# Antibody contacts on a thioredoxin domain-containing protein

Charged, polar and oily groups lay close together on this site of a thioredoxin domain-containing protein from Cytophagales. An antibody Fv had to cover its helices, strand edges and loops while replacing the hydrogen bonds that water would otherwise supply. All structures and binding effects here were inferred by computation, not observed.

Target sequence: MQNRVLYFTSPGCSVCKVLKPKVKSLVEARYPNLEWREINIAEEREIAAQYSVFTVPVLIIELEGKEYVRLIRAFSLDEVQEKTDRIYSLLFEN

Starting Fv: VH: QVQLVESGGGLVKPGGSLRLSCAASGFNFRKSDLTWIRQAPGQGLEWVSYITYNGNKKYYADSVKGRFTISRDNAKNSLFLQMNSLRVEDTAVYYCARVRYRGSLAVWGQGTTVTVSS VL: DIQMTQSPSSLSASVGDRVTITCRASQSIYKYLNWYQQKPGKAPKLLIYAASKLQSGVPSRFSGSGSGTDFTLTISSLQPEDFATYYCQQNDNPSQITFGQGTRLEIK

In silico complex, binder last:
Amino acid sequence: MQNRVLYFTSPGCSVCKVLKPKVKSLVEARYPNLEWREINIAEEREIAAQYSVFTVPVLIIELEGKEYVRLIRAFSLDEVQEKTDRIYSLLFEN
Amino acid sequence: QVQLVESGGGLVKPGGSLRLSCAASGFNFRKSDLTWIRQAPGQGLEWVSYITYNGNKKYYADSVKGRFTISRDNAKNSLFLQMNSLRVEDTAVYYCARVRYRGSLAVWGQGTTVTVSS
Amino acid sequence: DIQMTQSPSSLSASVGDRVTITCRASQSIYKYLNWYQQKPGKAPKLLIYAASKLQSGVPSRFSGSGSGTDFTLTISSLQPEDFATYYCQQNDNPSQITFGQGTRLEIK
Repeated sequence: MQNRVLYFTSPGCSVCKVLKPKVKSLVEARYPNLEWREINIAEEREIAAQYSVFTVPVLIIELEGKEYVRLIRAFSLDEVQEKTDRIYSLLFEN
Repeated sequence: QVQLVESGGGLVKPGGSLRLSCAASGFNFRKSDLTWIRQAPGQGLEWVSYITYNGNKKYYADSVKGRFTISRDNAKNSLFLQMNSLRVEDTAVYYCARVRYRGSLAVWGQGTTVTVSS
Repeated sequence: DIQMTQSPSSLSASVGDRVTITCRASQSIYKYLNWYQQKPGKAPKLLIYAASKLQSGVPSRFSGSGSGTDFTLTISSLQPEDFATYYCQQNDNPSQITFGQGTRLEIK
């Protein structure tokens, strides 16, 4: 059971390229308990299908294996931060 | 009741080593991030080191990087700070603290005193 | 490095006064700012987290405000037990946790 951020991308996605370093920096700086994993949907087709990800970018946040956040295509750093902030506190309630 | 108790402080000469311990009780230690904070005599608070709940990520203040090592033993509900190459300016009361919501330090130990002197 | 500057460094006030202590970050830390009270010989006590949220058990005369770079701790009506040193602390990320230098609040 892992606490992680899954970032789905592909080689032809210029939006993904611009957004990735910003989102990754945000996650690594402010959410140390979430492990970053990048998934190229062209290369990891089974994982993309498993998560029902058929377009990019997609950002999914799992806490202890359960999906809490799914952001598809048009999302901002502010939205990532807002959604992550709302669920991140659950890791500190035990 | 939630409690943190530091131990292992003492008098040590410059260049020496010391290992601090922090024993935790009353909360889910293995799901809690932890930190060390120090306070030199008559001075303010200074962050020293931070460790995630699973020990996968460790962070250090520049002033101690390369000399101090944070670690944890989740089976024993214990946090440690190995301090090597000690300097006079490391003289302080050392606190462990439990990190709550995004880095607020809601639970502190009583502190243990480290004195580095010739 | 994110530097936290508190103002004033010390002040004297009377019971019943309204007291304001400020904290300025050298760069934006959004709302990741905490306030602590420390009495001599004791560990610090958390008062305010996330800039404005009151910690459980802390009297309602304490309040926090601000975001970005400028933050304020306010005590609306000072009580005898409030004479202490106050610290702000940021945690924008764990590798850059910093405290303000402290504000000593003394009885006048």

Residues were numbered sequentially along each chain, without an antibody numbering scheme. Each variant was built on and compared with the reference, the best design up to that point.

## The heavy-chain loops and the light-chain edge

The first variant changed heavy-chain asparagine 28 to serine, asparagine 54 to tryptophan and arginine 100 to tryptophan. Asn28 had rested on target Asn94, Asn54 had grazed target Glu35, and Arg100 had hydrogen-bonded to the backbone of target Phe92. In the model, the combination seemed to diminish affinity sharply. No reliable pose emerged, though two bulky rings may have been hard to accommodate.

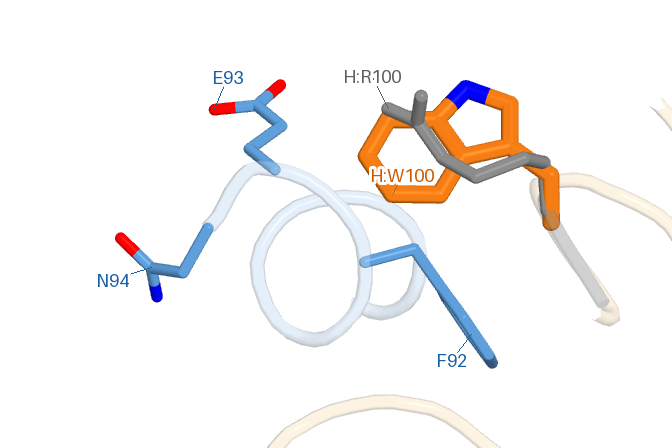
Heavy-chain arginine 100 to tryptophan, overlaid on the earlier pose near target Phe92, Glu93 and Asn94, with the old side chain gray, the new one orange and target residues blue. Each close-up shows one of several predicted models, with close polar atoms joined by dashes; the description keeps to bonds found in a majority of the models.

Next came heavy-chain phenylalanine 27 to histidine and tyrosine 53 to histidine. Phe27 had no persistent target contact, whereas Tyr53 hydrogen-bonded to target Asn3 and lay against target Asn33. Predicted affinity went down steeply. The placement was uncertain; a shorter histidine might not have reached Asn3.

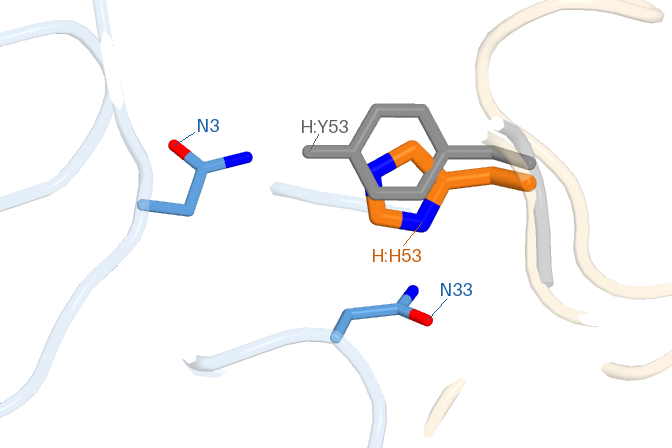
Heavy-chain tyrosine 53 to histidine, overlaid on the earlier pose beside target Asn3 and Asn33.

Heavy-chain threonine 52 to proline was combined with light-chain tyrosine 32 to phenylalanine and aspartate 92 to leucine. Thr52 had touched target Pro32, Tyr32 had touched target Arg30 and hydrogen-bonded to target Asp85, and Asp92 had formed a salt bridge with Arg30. With these in place, the modelled binder appeared to underperform the reference badly. It found no dependable pose, and either the lost polar groups or proline's backbone constraint could have contributed.

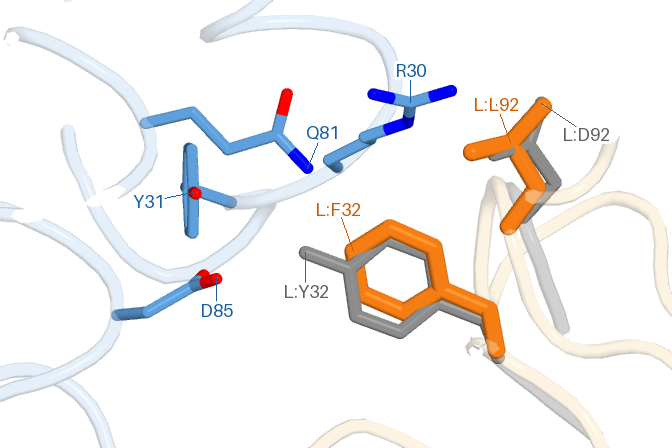
Light-chain tyrosine 32 to phenylalanine and aspartate 92 to leucine, overlaid on the earlier pose near target Arg30, Tyr31, Gln81 and Asp85.

Heavy-chain arginine 100 to glycine, alone, removed the side chain at the position bonded to the target's Phe92 backbone. Binding was predicted to be much poorer. No pose could be trusted, suggesting that the starting design relied on this arginine.

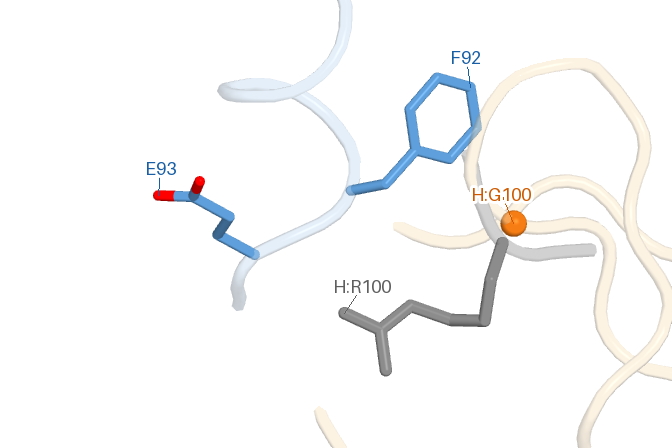
Heavy-chain arginine 100 to glycine, overlaid on the earlier pose beside target Phe92 and Glu93.

Another variant changed heavy-chain lysine 31 to proline, tyrosine 53 to phenylalanine and tyrosine 101 to asparagine. Lys31 had paired with target Glu64, Tyr53 with target Asn3, and Tyr101 had leaned on target Ser89. Computed affinity decreased relative to the reference. The pose was unresolved, but giving up a charge, a hydroxyl and a ring together plausibly cost too much.

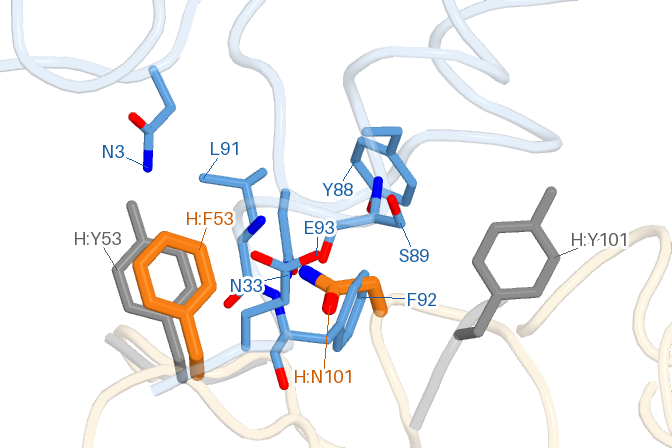
Heavy-chain tyrosine 101 to asparagine and tyrosine 53 to phenylalanine, overlaid on the earlier pose near target Asn3, Asn33, Tyr88, Ser89 and Phe92.

Heavy-chain tyrosine 50 to methionine, arginine 98 to leucine and valine 99 to isoleucine altered residues that only brushed target Pro32, Asn94 and Phe92, respectively. Once mutated, the binder was expected to grip far more loosely than the reference. No convincing pose appeared, and such marginal contacts did not explain the loss.

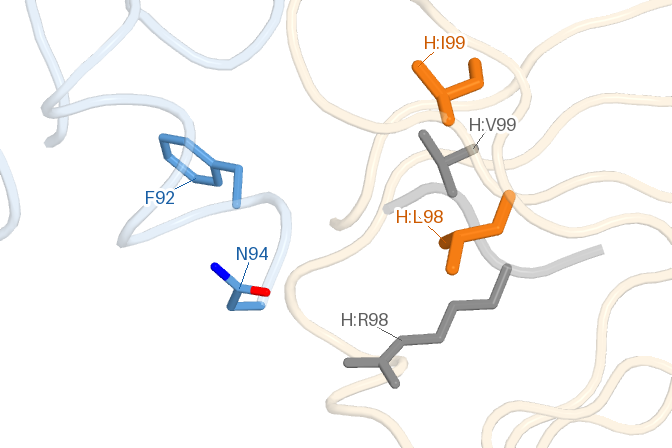
Heavy-chain valine 99 to isoleucine and arginine 98 to leucine, with target Phe92 and Asn94.

## The C-terminal helix and the Asn33 loop

Heavy-chain tyrosine 101 to phenylalanine took the hydroxyl off the ring lying against target Ser89. This seemed to diminish predicted affinity. Phe101 touched target Asp85, Tyr88, Ser89 and Phe92, so broader contact did not explain the result. The hydroxyl may have suited this partly polar surface.

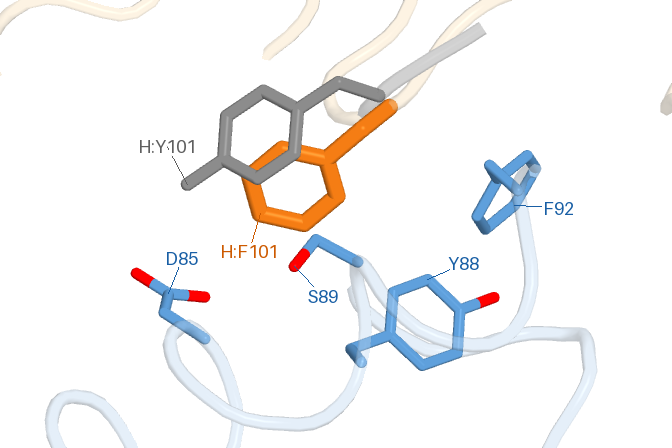
Heavy-chain tyrosine 101 to phenylalanine, with target Asp85, Tyr88, Ser89 and Phe92.

Heavy-chain aspartate 33 to asparagine accompanied arginine 102 to valine. Asp33 had hydrogen-bonded to target Asn33; Arg102 had bonded to the target's Arg30 backbone, touched its Tyr31 and formed a salt bridge with its Asp85. Predicted affinity went up, and this variant became the reference.

Heavy-chain Asn33 kept the hydrogen bond, while Val102 made no lasting contact. The heavy-chain Tyr101 backbone gained a bond to target Glu93, and light-chain Tyr32 gained one to target Arg30, though light-chain Asp92 lost its salt bridge. A neutral amide may have been cheaper to bury than a carboxylate, but neither mutation was tested alone.

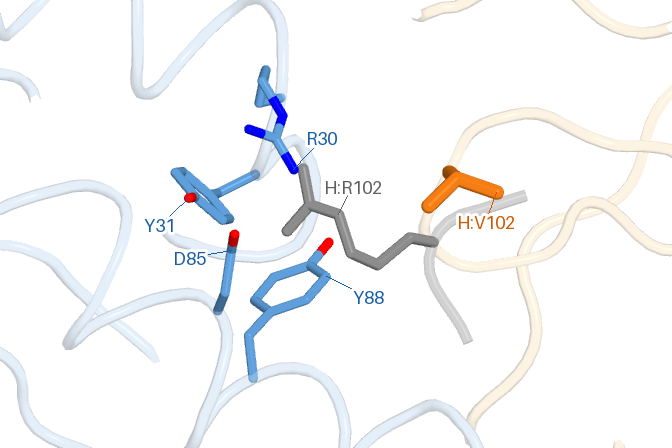
Heavy-chain arginine 102 to valine, with target Arg30, Tyr31, Asp85 and Tyr88.

Heavy-chain tyrosine 53 to phenylalanine was then tried singly. Tyr53 now lay against target Asn33 and Phe92 while bonding to target Asn3. With phenylalanine in place, the binder appeared to underperform the reference in the prediction. The ring kept its packing, but the Asn3 bond disappeared, as did the bond from heavy-chain Lys57 to the target's Leu34 backbone. New light-chain contacts evidently did not compensate, suggesting that the hydroxyl helped position the loop.

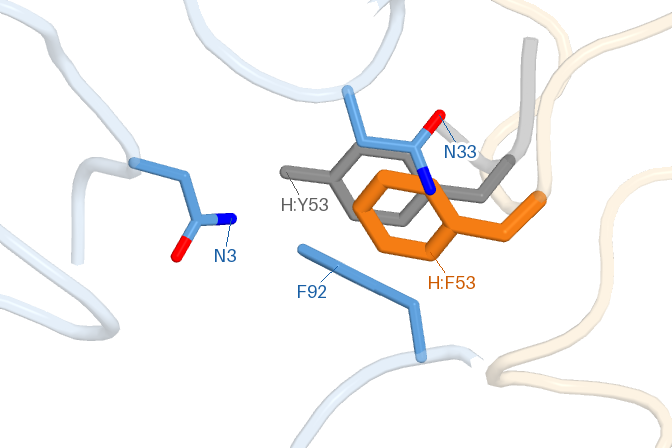
Heavy-chain tyrosine 53 to phenylalanine, with target Asn3, Asn33 and Phe92.

Heavy-chain arginine 100 to glycine was revisited, with Arg100 now forming a salt bridge to target Glu93. Binding was predicted to be better, and the mutation was carried forward. Gly100 only skimmed Glu93 and heavy-chain Tyr101 lost its backbone bond there, while heavy-chain Lys57 regained packing against target Pro32. These contacts hardly explained the gain. Glycine's flexibility perhaps helped only once positions 33 and 102 had changed.

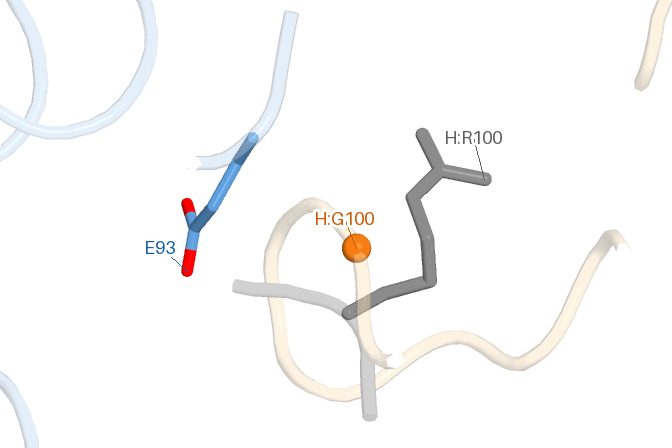
Heavy-chain arginine 100 to glycine, with target Glu93.

## The Arg30 patch and its neighbors

Heavy-chain valine 102 to arginine and serine 104 to proline were joined by light-chain aspartate 92 to tryptophan. Val102 had grazed target Glu93, Ser104 had no stable contact, and Asp92 was again paired with target Arg30. Computed affinity increased greatly, making this the new reference.

Arg102 recovered its salt bridge to target Asp85. Trp92 covered target Ala29 and Arg30, and both new residues made backbone hydrogen bonds with Arg30. Pro104 made no steady contact. Heavy-chain Tyr101 spread onto target Tyr88 and Glu93, while heavy-chain Lys31 lost its salt bridge. The indole probably suited the alanine methyl and arginine's hydrocarbon stem, and proline may have stiffened the loop, but their shares could not be separated.

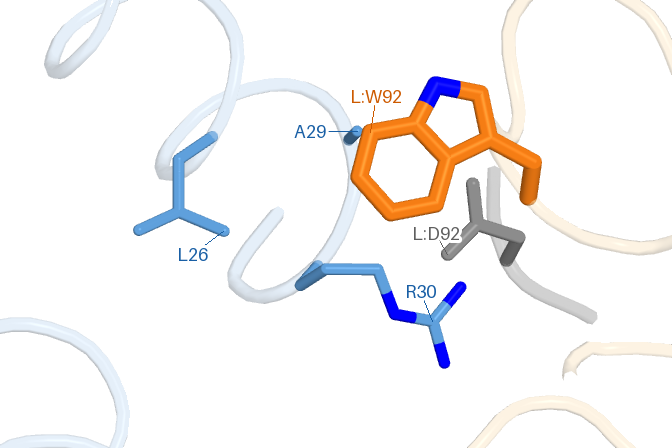
Light-chain aspartate 92 to tryptophan, with target Leu26, Ala29 and Arg30.

The following variant changed heavy-chain asparagine 33 to leucine and arginine 102 to tryptophan, plus light-chain tyrosine 32 to glutamate. Asn33 had bonded to its target namesake, Arg102 to target Arg30 and Asp85, and Tyr32 to target Gln81 while resting on Arg30. The binder was then expected to grip much more loosely. Its pose was uncertain; lost polar bonds and an acid near Asp85 were possible causes.

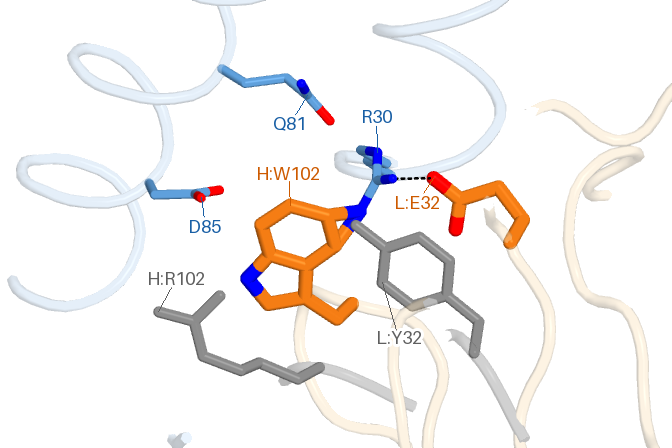
Heavy-chain arginine 102 to tryptophan and light-chain tyrosine 32 to glutamate, with target Arg30, Gln81 and Asp85.

Heavy-chain tyrosine 53 to leucine and asparagine 54 to valine came with light-chain tyrosine 32 to arginine. Tyr53 had engaged target Asn3, Asn33 and Phe92, Asn54 had brushed target Glu35, and Tyr32 had met target Arg30 and Gln81. The set seemed to diminish modelled affinity severely. Leu53 still packed and made a backbone bond with target Asn33, but lacked the Asn3 bond; Val54 had no regular contact. Arg32 paired with target Asp85 yet sat near the like-charged Arg30. That repulsion may have contributed, as two backbone bonds with Arg30 vanished.

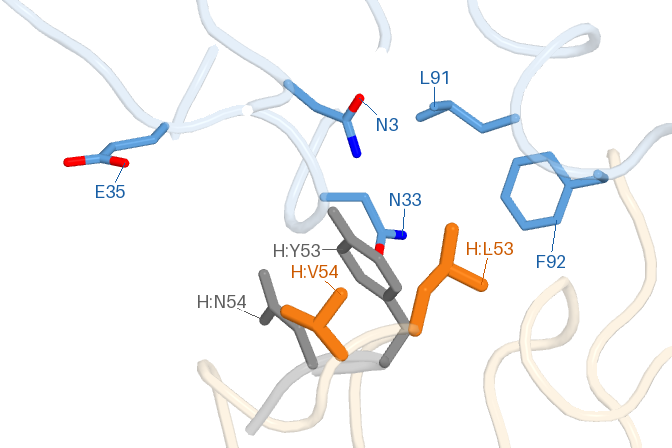
Heavy-chain tyrosine 53 to leucine and asparagine 54 to valine, with target Asn3, Asn33, Glu35, Leu91 and Phe92.

Heavy-chain asparagine 33 to histidine and arginine 102 to leucine replaced the partners of target Asn33, Arg30 and Asp85. Predicted affinity fell steeply, and no reliable pose was found. Since an earlier reference had tolerated valine at 102, crowding by histidine was a plausible but unisolated cause.

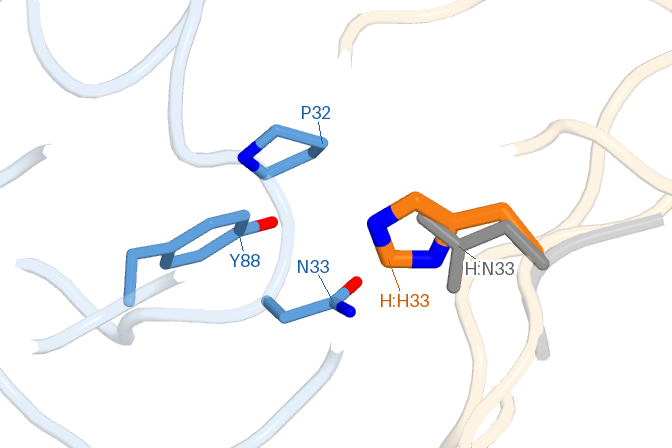
Heavy-chain asparagine 33 to histidine, overlaid on the earlier pose near target Pro32, Asn33 and Tyr88.

## The backbone at Pro32 and Leu34

Heavy-chain lysine 57 to methionine removed the amine that hydrogen-bonded to the backbone of target Pro32 and Leu34. With methionine in place, the modelled binder appeared to fall far short of the reference. No secure pose remained, probably because methionine offered similar length but no donor for those carbonyls.

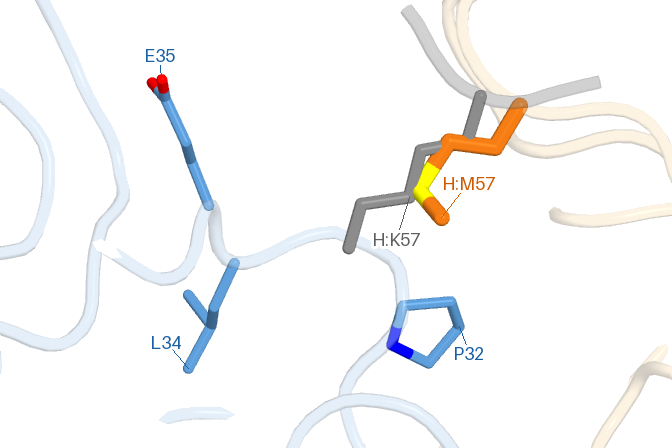
Heavy-chain lysine 57 to methionine, with target Pro32, Leu34 and Glu35.

Heavy-chain lysine 57 to tyrosine put a phenol at the same backbone contacts. Binding was predicted to be much poorer, again without a trustworthy pose. A hydroxyl on a rigid ring presumably could not serve both carbonyls as a flexible, charged amine did.

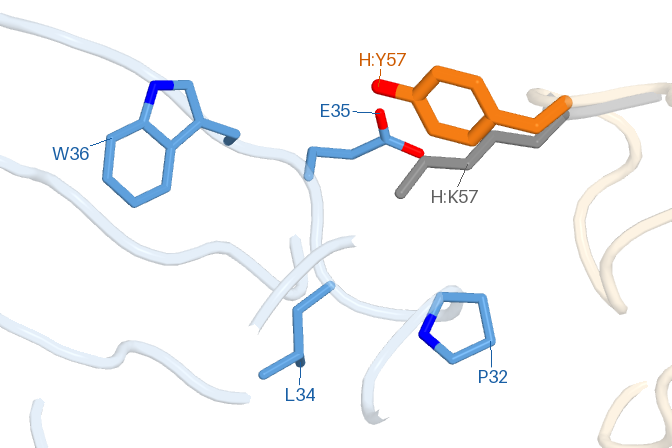
Heavy-chain lysine 57 to tyrosine, overlaid on the earlier pose near target Pro32, Leu34, Glu35 and Trp36.

## The whole interface

The best design carried heavy-chain aspartate 33 to asparagine, arginine 100 to glycine and serine 104 to proline, plus light-chain aspartate 92 to tryptophan, with heavy-chain Arg102 restored. It was predicted to bind far better than the start, with a confidently modelled interface.

Final Fv: VH: QVQLVESGGGLVKPGGSLRLSCAASGFNFRKSNLTWIRQAPGQGLEWVSYITYNGNKKYYADSVKGRFTISRDNAKNSLFLQMNSLRVEDTAVYYCARVGYRGPLAVWGQGTTVTVSS VL: DIQMTQSPSSLSASVGDRVTITCRASQSIYKYLNWYQQKPGKAPKLLIYAASKLQSGVPSRFSGSGSGTDFTLTISSLQPEDFATYYCQQNWNPSQITFGQGTRLEIK

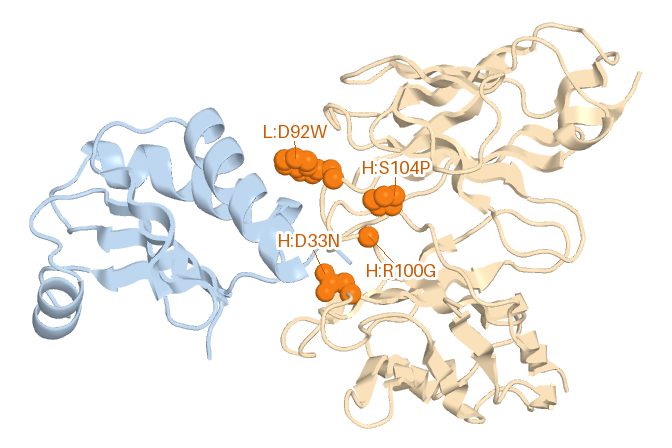
The final complex, with the target pale blue, the binder pale orange and side chains differing from the start as orange spheres.

On the heavy chain, the predictions favored Lys57 donating to the target's Pro32 and Leu34 backbone, Tyr53 reaching target Asn3, and Tyr101 lying across target Tyr88, Ser89, Phe92 and Glu93. Each was supported by single mutations. Combined mutations pointed to a small amide at 33 facing target Asn33 and an arginine at 102 pairing with target Asp85. Glycine at 100 was favored only in the altered background.

On the light chain, the predictions favored aromatic cover for target Ala29 and Arg30 from Tyr32 and Trp92, with Asn91, Asn93 and Pro94 completing the patch. They disfavored replacing the heavy-chain Lys57 amine or removing either heavy-chain tyrosine hydroxyl and, less certainly, larger side chains at heavy-chain 33 or a charge at light-chain 32.